# Designing a minibinder against a ParB/Sulfiredoxin domain-containing protein

How can a binder cover hydrophobic surface while satisfying the polar groups around it? This site on a ParB/Sulfiredoxin domain-containing protein from Bacillaceae mixes aromatic and aliphatic side chains with exposed backbone and charges of both signs.

Target sequence: MKLMKLSPAFKPCQPVEGEEVFANGVIRWNISKMQEYIDAHPEEIEFKQMEMKLLTNEYTNIDLDHVPTVDLSTPIILVEFNPKIQDHLIDGRHRVTRARELGVTTLPAYKLTRDQHILFLASQTGYEAYVRYWNEKARNWYEDERKR

Starting binder, 83 residues: MKKLKKEYKEDIKSALGFLKKNVSEELYKKFKKEAAGGGFKKIIKLIDKVKEKDLKDDSIDIEIFDDQLKIIKIALKEFIKKQ

Structure prediction before any mutation:
Amino acid sequence: MKLMKLSPAFKPCQPVEGEEVFANGVIRWNISKMQEYIDAHPEEIEFKQMEMKLLTNEYTNIDLDHVPTVDLSTPIILVEFNPKIQDHLIDGRHRVTRARELGVTTLPAYKLTRDQHILFLASQTGYEAYVRYWNEKARNWYEDERKR
Amino acid sequence: MKKLKKEYKEDIKSALGFLKKNVSEELYKKFKKEAAGGGFKKIIKLIDKVKEKDLKDDSIDIEIFDDQLKIIKIALKEFIKKQ
């Protein structure tokens, strides 16, 4: 994975009222705007059947009343989070939960590259922290490969 | 200045939400207290002292948790520089 450079053109994708945000610590994505981007650029977005056995994270804040109502045909959203974690779930926690309950083996998924998903970061500080984090992780990835 | 305060409030709120879900209630209260007082340097020191025993339960992925703490520290250092 290439190192990132801070872009002076970066503008935070700040959420407005009614827009959905996914938060992972200080990193926040504007999910609503991301979905608009996916809808507008279908040929630029990777689509795949994601194997459920590879989605090992336990998810919090699950609305148990919502879980039985989800449509498993609606693709989940995965992002390249760091050089090691290439399929990080940022939308579809309830669909994954329902799929696990039903024993479903795959779910449809959109996958956004690093350069695609960073467009939807909600704050300048989050963006800058992410860039530094990515670069530190990318340098450590090379060292970890040597230990194999 | 007002713009910076608003932006850091949302980032700090998000970081506290992550901590609430992942660390013991006792440790979370320390983070919450320092955040309310703007003690970003003290929050960084608290992060450096977090041990596996301070996690809320055994289901937490240690690697992901450590990475999120690292990102939070990076953000706090930027907030300090902008003060």

Every structure and binding outcome here comes from computation, not experiment.

The binder meets the target mainly through helices 1 and 4. Each candidate is made from the working design, the best so far, and compared with it. Residues belong to the binder unless marked as the target's.

## Candidate 1: E7N/S14D

The modelled interface deteriorates sharply. In helix 1, E7 hydrogen-bonds to the backbone of target Q124 and T125, whereas the shorter N7 finds no stable partner. D14 gives up serine's bond to the target G25 backbone and pairs with target R28, which loses its salt bridge to D11. Either mutation could be responsible.

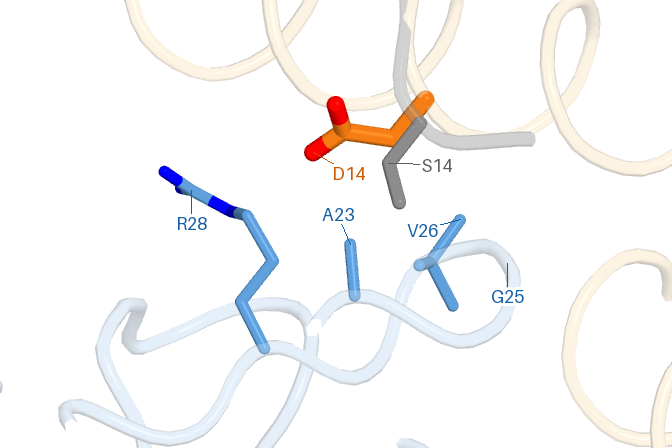
S14D near target G25 and R28, with the old side chain gray, the new one orange and target residues blue. In every panel, a dashed line is a polar contact in that particular model; a bond that most other predictions lack is treated as absent in the text.

## Candidate 2: F18H/I71M

This pair is predicted to weaken binding greatly. H18 in helix 1 still touches target G25, and M71 in helix 4 still meets target I27, F81 and Y133. The unchanged partners leave the loss unexplained, though histidine's polarity or methionine's flexibility may contribute.

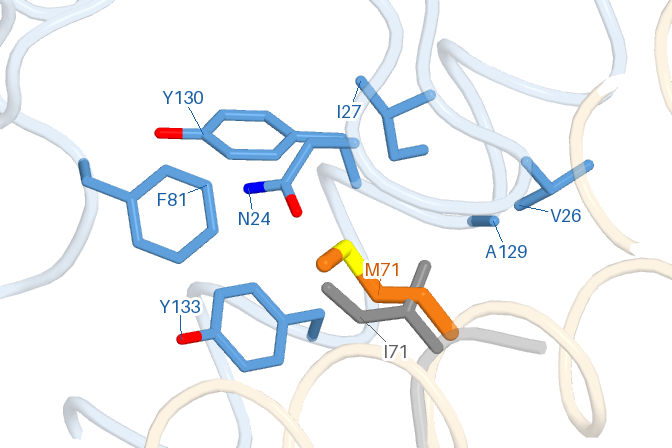
I71M among target I27, F81 and Y133.

## Candidate 3: D67M/K70F

With these helix 4 mutations, the modelled interface deteriorates. M67 lies against target F81 and Y133, and F70 against target Y133 and E136. This packing apparently cannot replace D67's hydrogen bond to target Y133 and salt bridge to target K137.

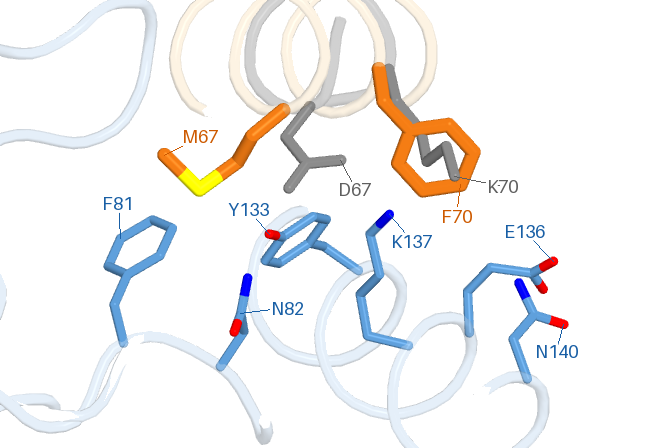
D67M and K70F near target F81, Y133, E136 and K137.

## Candidate 4: E7R/I72V/K82E

Predicted binding weakens. R7 loses glutamate's hydrogen bonds to the target backbone, and E82 turns a salt bridge with target E128 into a meeting of like charges. Both charge reversals are plausible causes, while position 72 only grazes target V26 before and after.

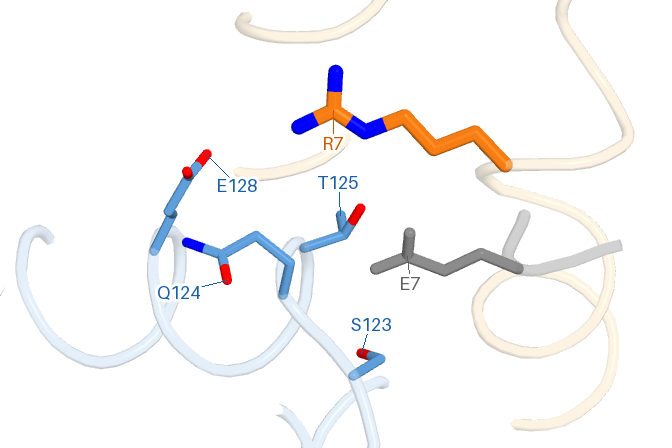
E7R beside target S123, Q124 and T125.

## Candidate 5: E10R/E63Q/I72V

Here the modelled interface deteriorates badly. R10 in helix 1 brings positive charge against target R28, probably causing repulsion. Q63 in helix 4 touches target K84 and I85 but loses the salt bridge to that lysine. V72 remains marginal.

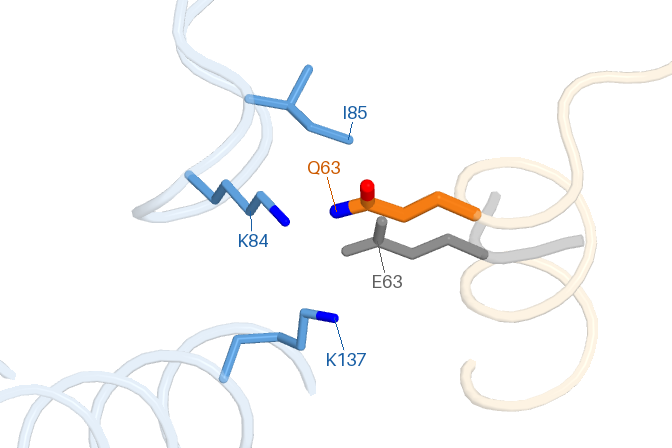
E63Q near target K84 and I85.

## Candidate 6: E10G/E78Q

Predicted binding is essentially unchanged. Position 10 hardly reaches target R28 in either form. In helix 4, Q78 gives up a salt bridge to target R132, but escapes the like charge of target E128 and hydrogen-bonds to the backbone of target T125 and A129. These effects may cancel.

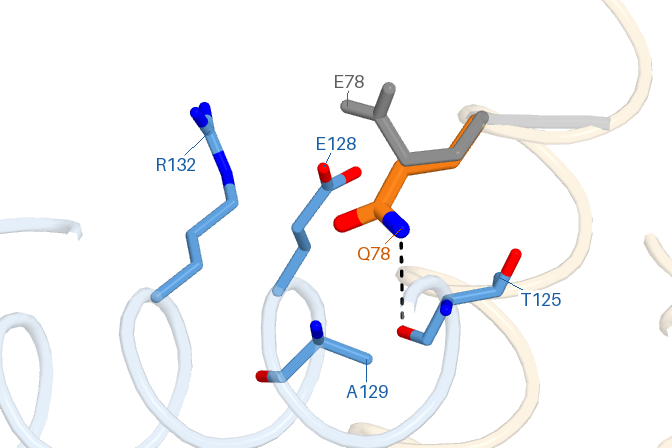
E78Q among target T125, E128, A129 and R132.

## Candidate 7: A15I/N22L

The modelled interface improves, and both helix 1 mutations enter the working design. Where alanine only brushed target G25 and V26, the larger I15 rests against the valine. Position 22 has no lasting target contact before or after, so hydrophobic packing at 15 is the likelier explanation, though it is not isolated.

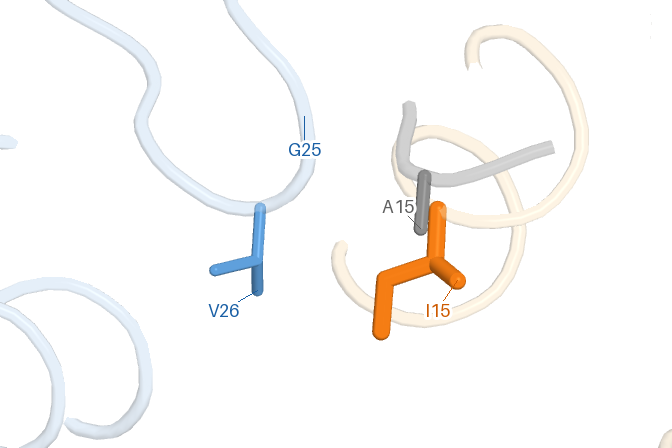
A15I beside target G25 and V26.

## Candidate 8: S14N/I71Y

Binding is predicted to weaken drastically. The binder cannot be placed reliably, so its new contacts are unknown. I71 had nestled among target V26, I27, F81, A129 and Y133, where tyrosine may be too bulky. Replacing S14 could also disturb its bond to target G25.

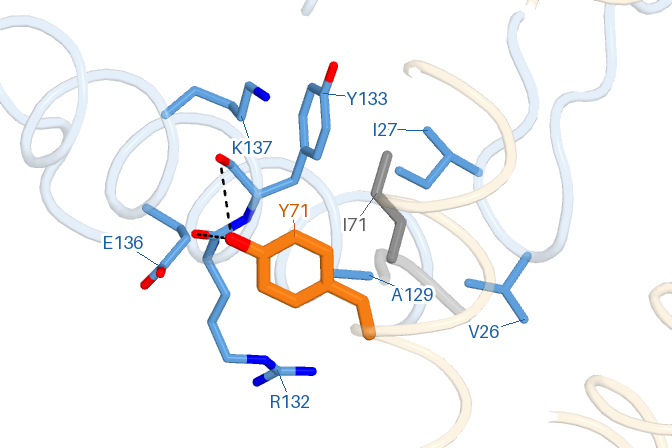
I71Y with target V26, I27, A129 and Y133.

## Candidate 9: Q68Y

This mutation is predicted to strengthen binding and is carried forward. Q68 in helix 4 engaged only target N24. Tyrosine reaches target N24, I27, W29, F81 and H88, hydrogen-bonding to the histidine. Its ring appears to fill a largely hydrophobic pocket while its hydroxyl finds a polar partner.

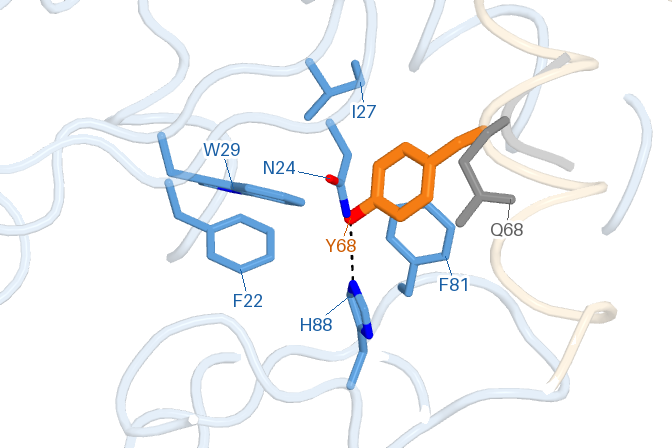
Q68Y among target N24, I27, W29, F81 and H88.

## Candidate 10: E63D

The modelled interface holds steady. E63 rests against target I85 in the working design, while the shorter aspartate makes no persistent contact. That packing seems dispensable.

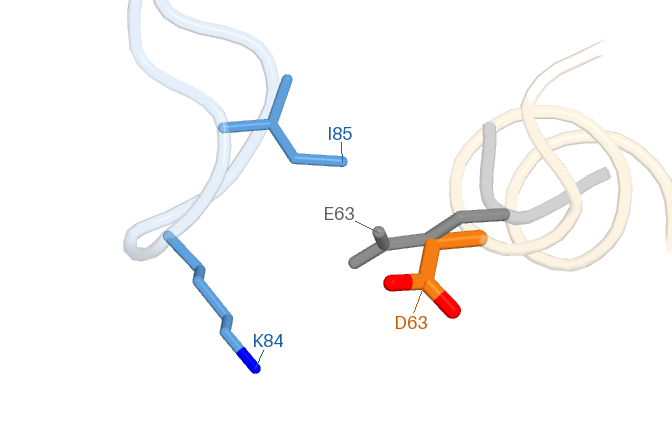
E63D near target K84 and I85.

## Candidate 11: Y68N

Asparagine is predicted to weaken binding. It touches only target N24, giving up target I27, W29, F81 and H88. This supports the inference that the pocket rewards a large ring.

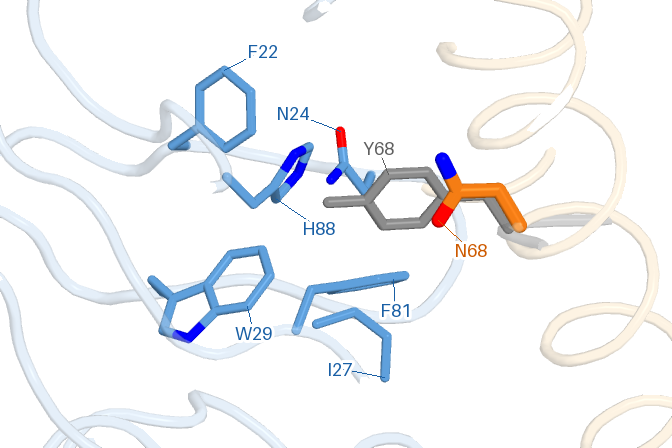
Y68N with target N24, W29, F81 and H88.

## Candidate 12: S59N/Y68Q/E78M

Overall, predicted binding barely moves. Q68 retreats to target N24, and N59, in a loop, has no steady partner. M78 exchanges its salt bridge for packing along target T125, E128, A129 and R132. Since tyrosine outperformed glutamine at 68, M78 may be offsetting a loss.

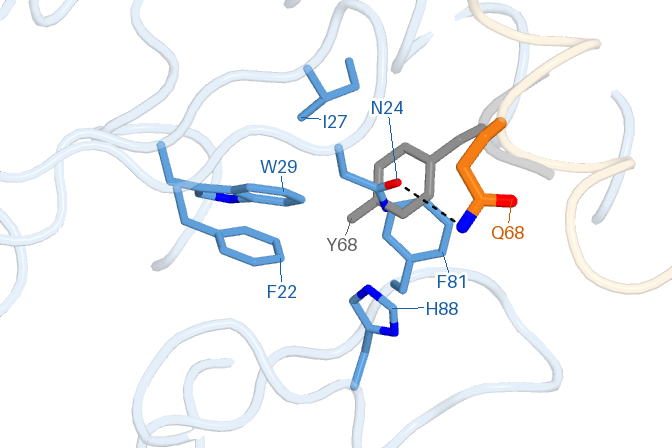
Y68Q with target N24, I27, W29 and H88.

## Candidate 13: S59R

The modelled interface is about as good as before. S59 only skims target N57, and arginine finds no stable partner, suggesting that this loop side chain contributes little.

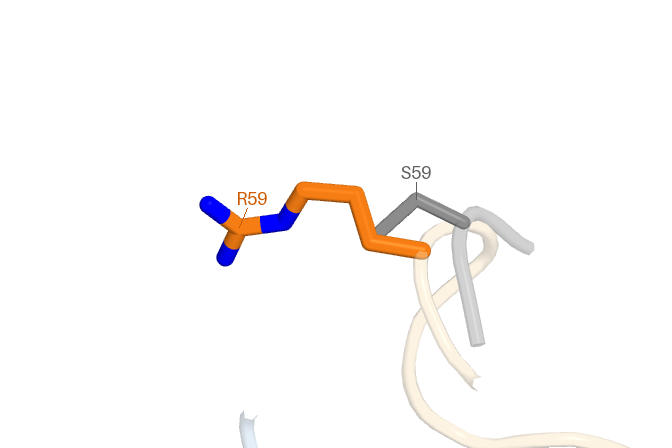
S59R, with no target residue close enough to draw.

## Candidate 14: K21R/I74E

Together these mutations are predicted to weaken binding. R21 in helix 1 keeps lysine's hydrogen bonds to target A23 and N24 and adds one to target T60. E74 in helix 4 gains a salt bridge to target R132, but loses isoleucine's contact with target Y133 and approaches the negative target E136. Putting charge at this packing position is the likelier cost.

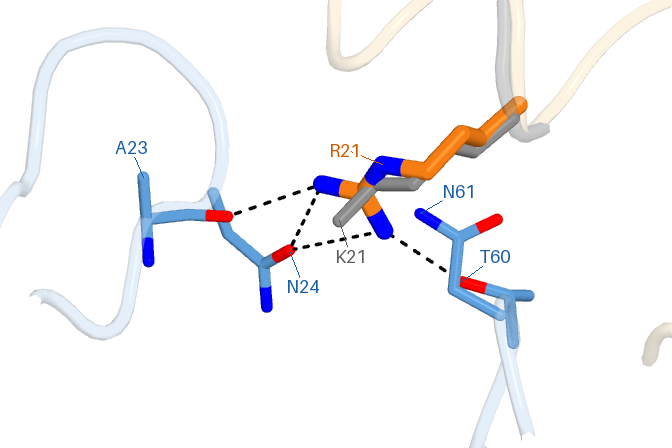
K21R near target A23, N24, T60 and N61.

## Candidate 15: I15L/E78D

Little changes in predicted binding. L15 covers target G25 and V26 as isoleucine did, and D78 retains the salt bridge to target R132, though close to the like-charged target E128. Both mutations largely preserve the local chemistry.

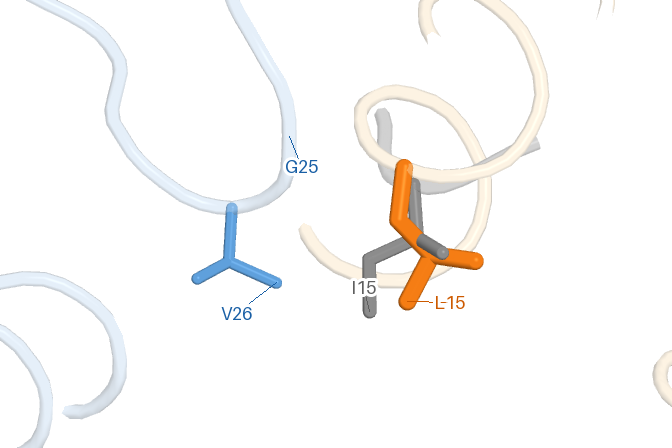
I15L beside target G25 and V26.

## Candidate 16: D11E/Y68R

The modelled interface deteriorates severely. E11 in helix 1 keeps most of aspartate's contacts and pairs with target R28. R68 pairs with target E58 but abandons target I27, W29, F81 and H88. The new salt bridges apparently cannot repay the vacated pocket, although D11E may share the blame.

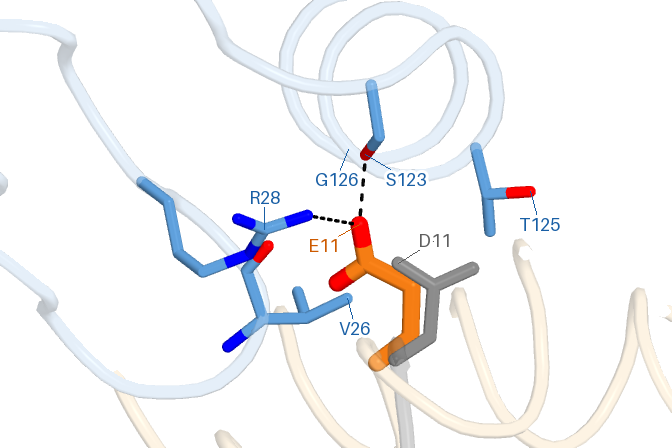
D11E among target V26, R28, S123 and T125.

## Candidate 17: K70E/E78Q

Predicted binding stays level. E70 replaces a like-charge encounter with target K137 by a salt bridge, while Q78 loses the bridge to target R132. The effects could offset each other, or both could be small.

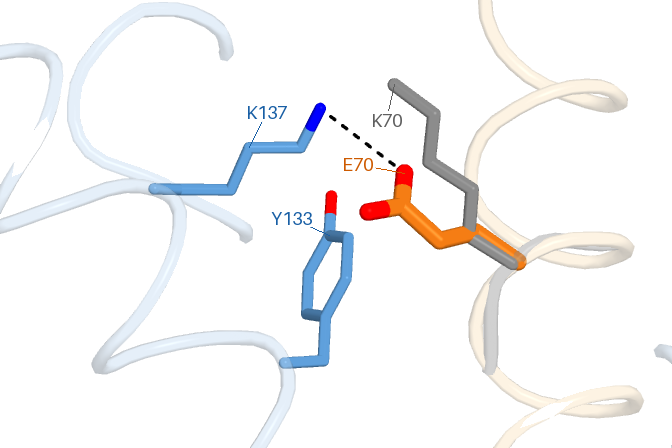
K70E near target Y133 and K137.

## Candidate 18: E78Q

Alone, this mutation leaves the modelled interface much the same. Q78 scarcely touches target R132, so glutamate's salt bridge seems to bring little net benefit, although a new one between K82 and target E128 may compensate. By comparison, K70E probably added little.

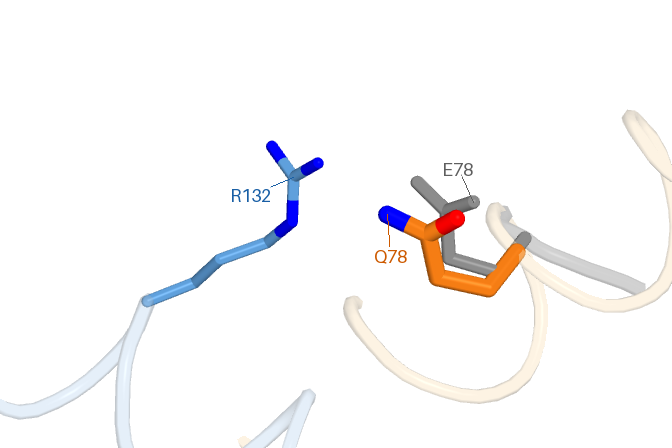
E78Q beside target R132.

## Candidate 19: K21R/D67N/E78L

The modelled interface improves, and all three mutations are kept. R21 maintains hydrogen bonds to target N24 and the target A23 backbone. N67 still bonds to target Y133 and replaces the salt bridge to target K137 with a hydrogen bond. L78 spreads across target T125, E128, A129 and R132, as methionine did. Even charged side chains offer hydrocarbon stems for packing, making leucine a plausible source of the gain, but no candidate isolates it.

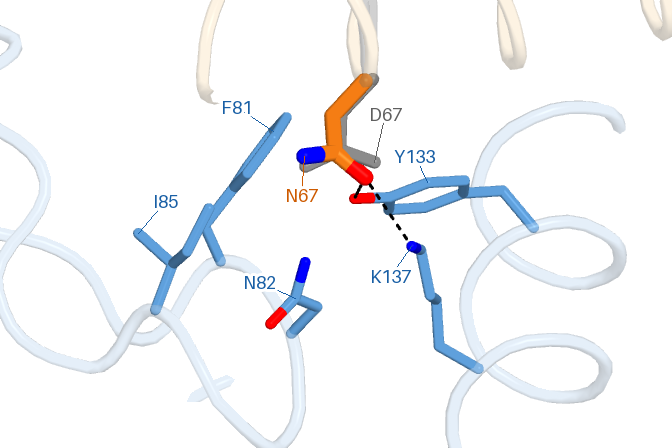
D67N near target N82, Y133 and K137.

## The final design

Candidate 19 is the best overall. It carries A15I/K21R/N22L/D67N/Q68Y/E78L and is predicted to bind far better than the starting design, with a confidently modelled interface.

Final sequence: MKKLKKEYKEDIKSILGFLKRLVSEELYKKFKKEAAGGGFKKIIKLIDKVKEKDLKDDSIDIEIFDNYLKIIKIALKLFIKKQ

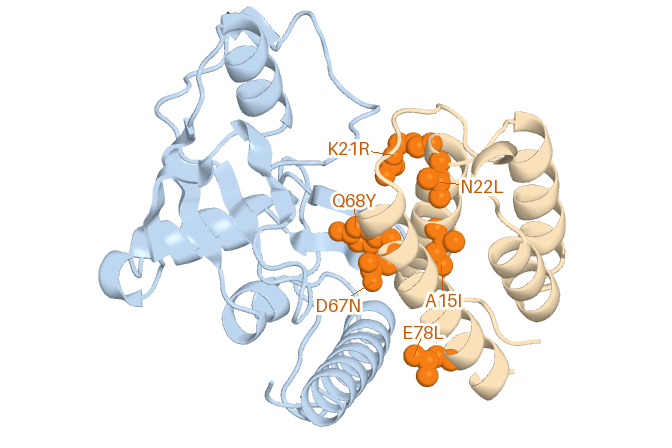
The final complex, with the target pale blue, the binder pale orange and side chains that differ from the start as orange spheres.

## What this target wants from a binder

The predictions favor a hydrophobic face on helix 4. The clearest evidence is for tyrosine at 68, against target I27, W29, F81 and H88. Combined mutations also support keeping isoleucine at 71 and 74, beside target Y133, and placing leucine or perhaps methionine at 78. Position 67 appears to suit a short hydrogen-bonding side chain, aspartate or asparagine.

On helix 1, the models favor isoleucine or leucine at 15 over target V26. Around it, E7, D11, S14 and lysine or arginine at 21 supply hydrogen bonds, several to the target backbone. Loop position 59 tolerates change, as does shortening the acid at 63.

The predictions argue against small polar or charged replacements at 68 and, less directly, against reshaping 71, charging 74 or placing like charges beside target R28 and E128. An added salt bridge is not expected to rescue binding when it comes at the cost of close packing or backbone hydrogen bonds.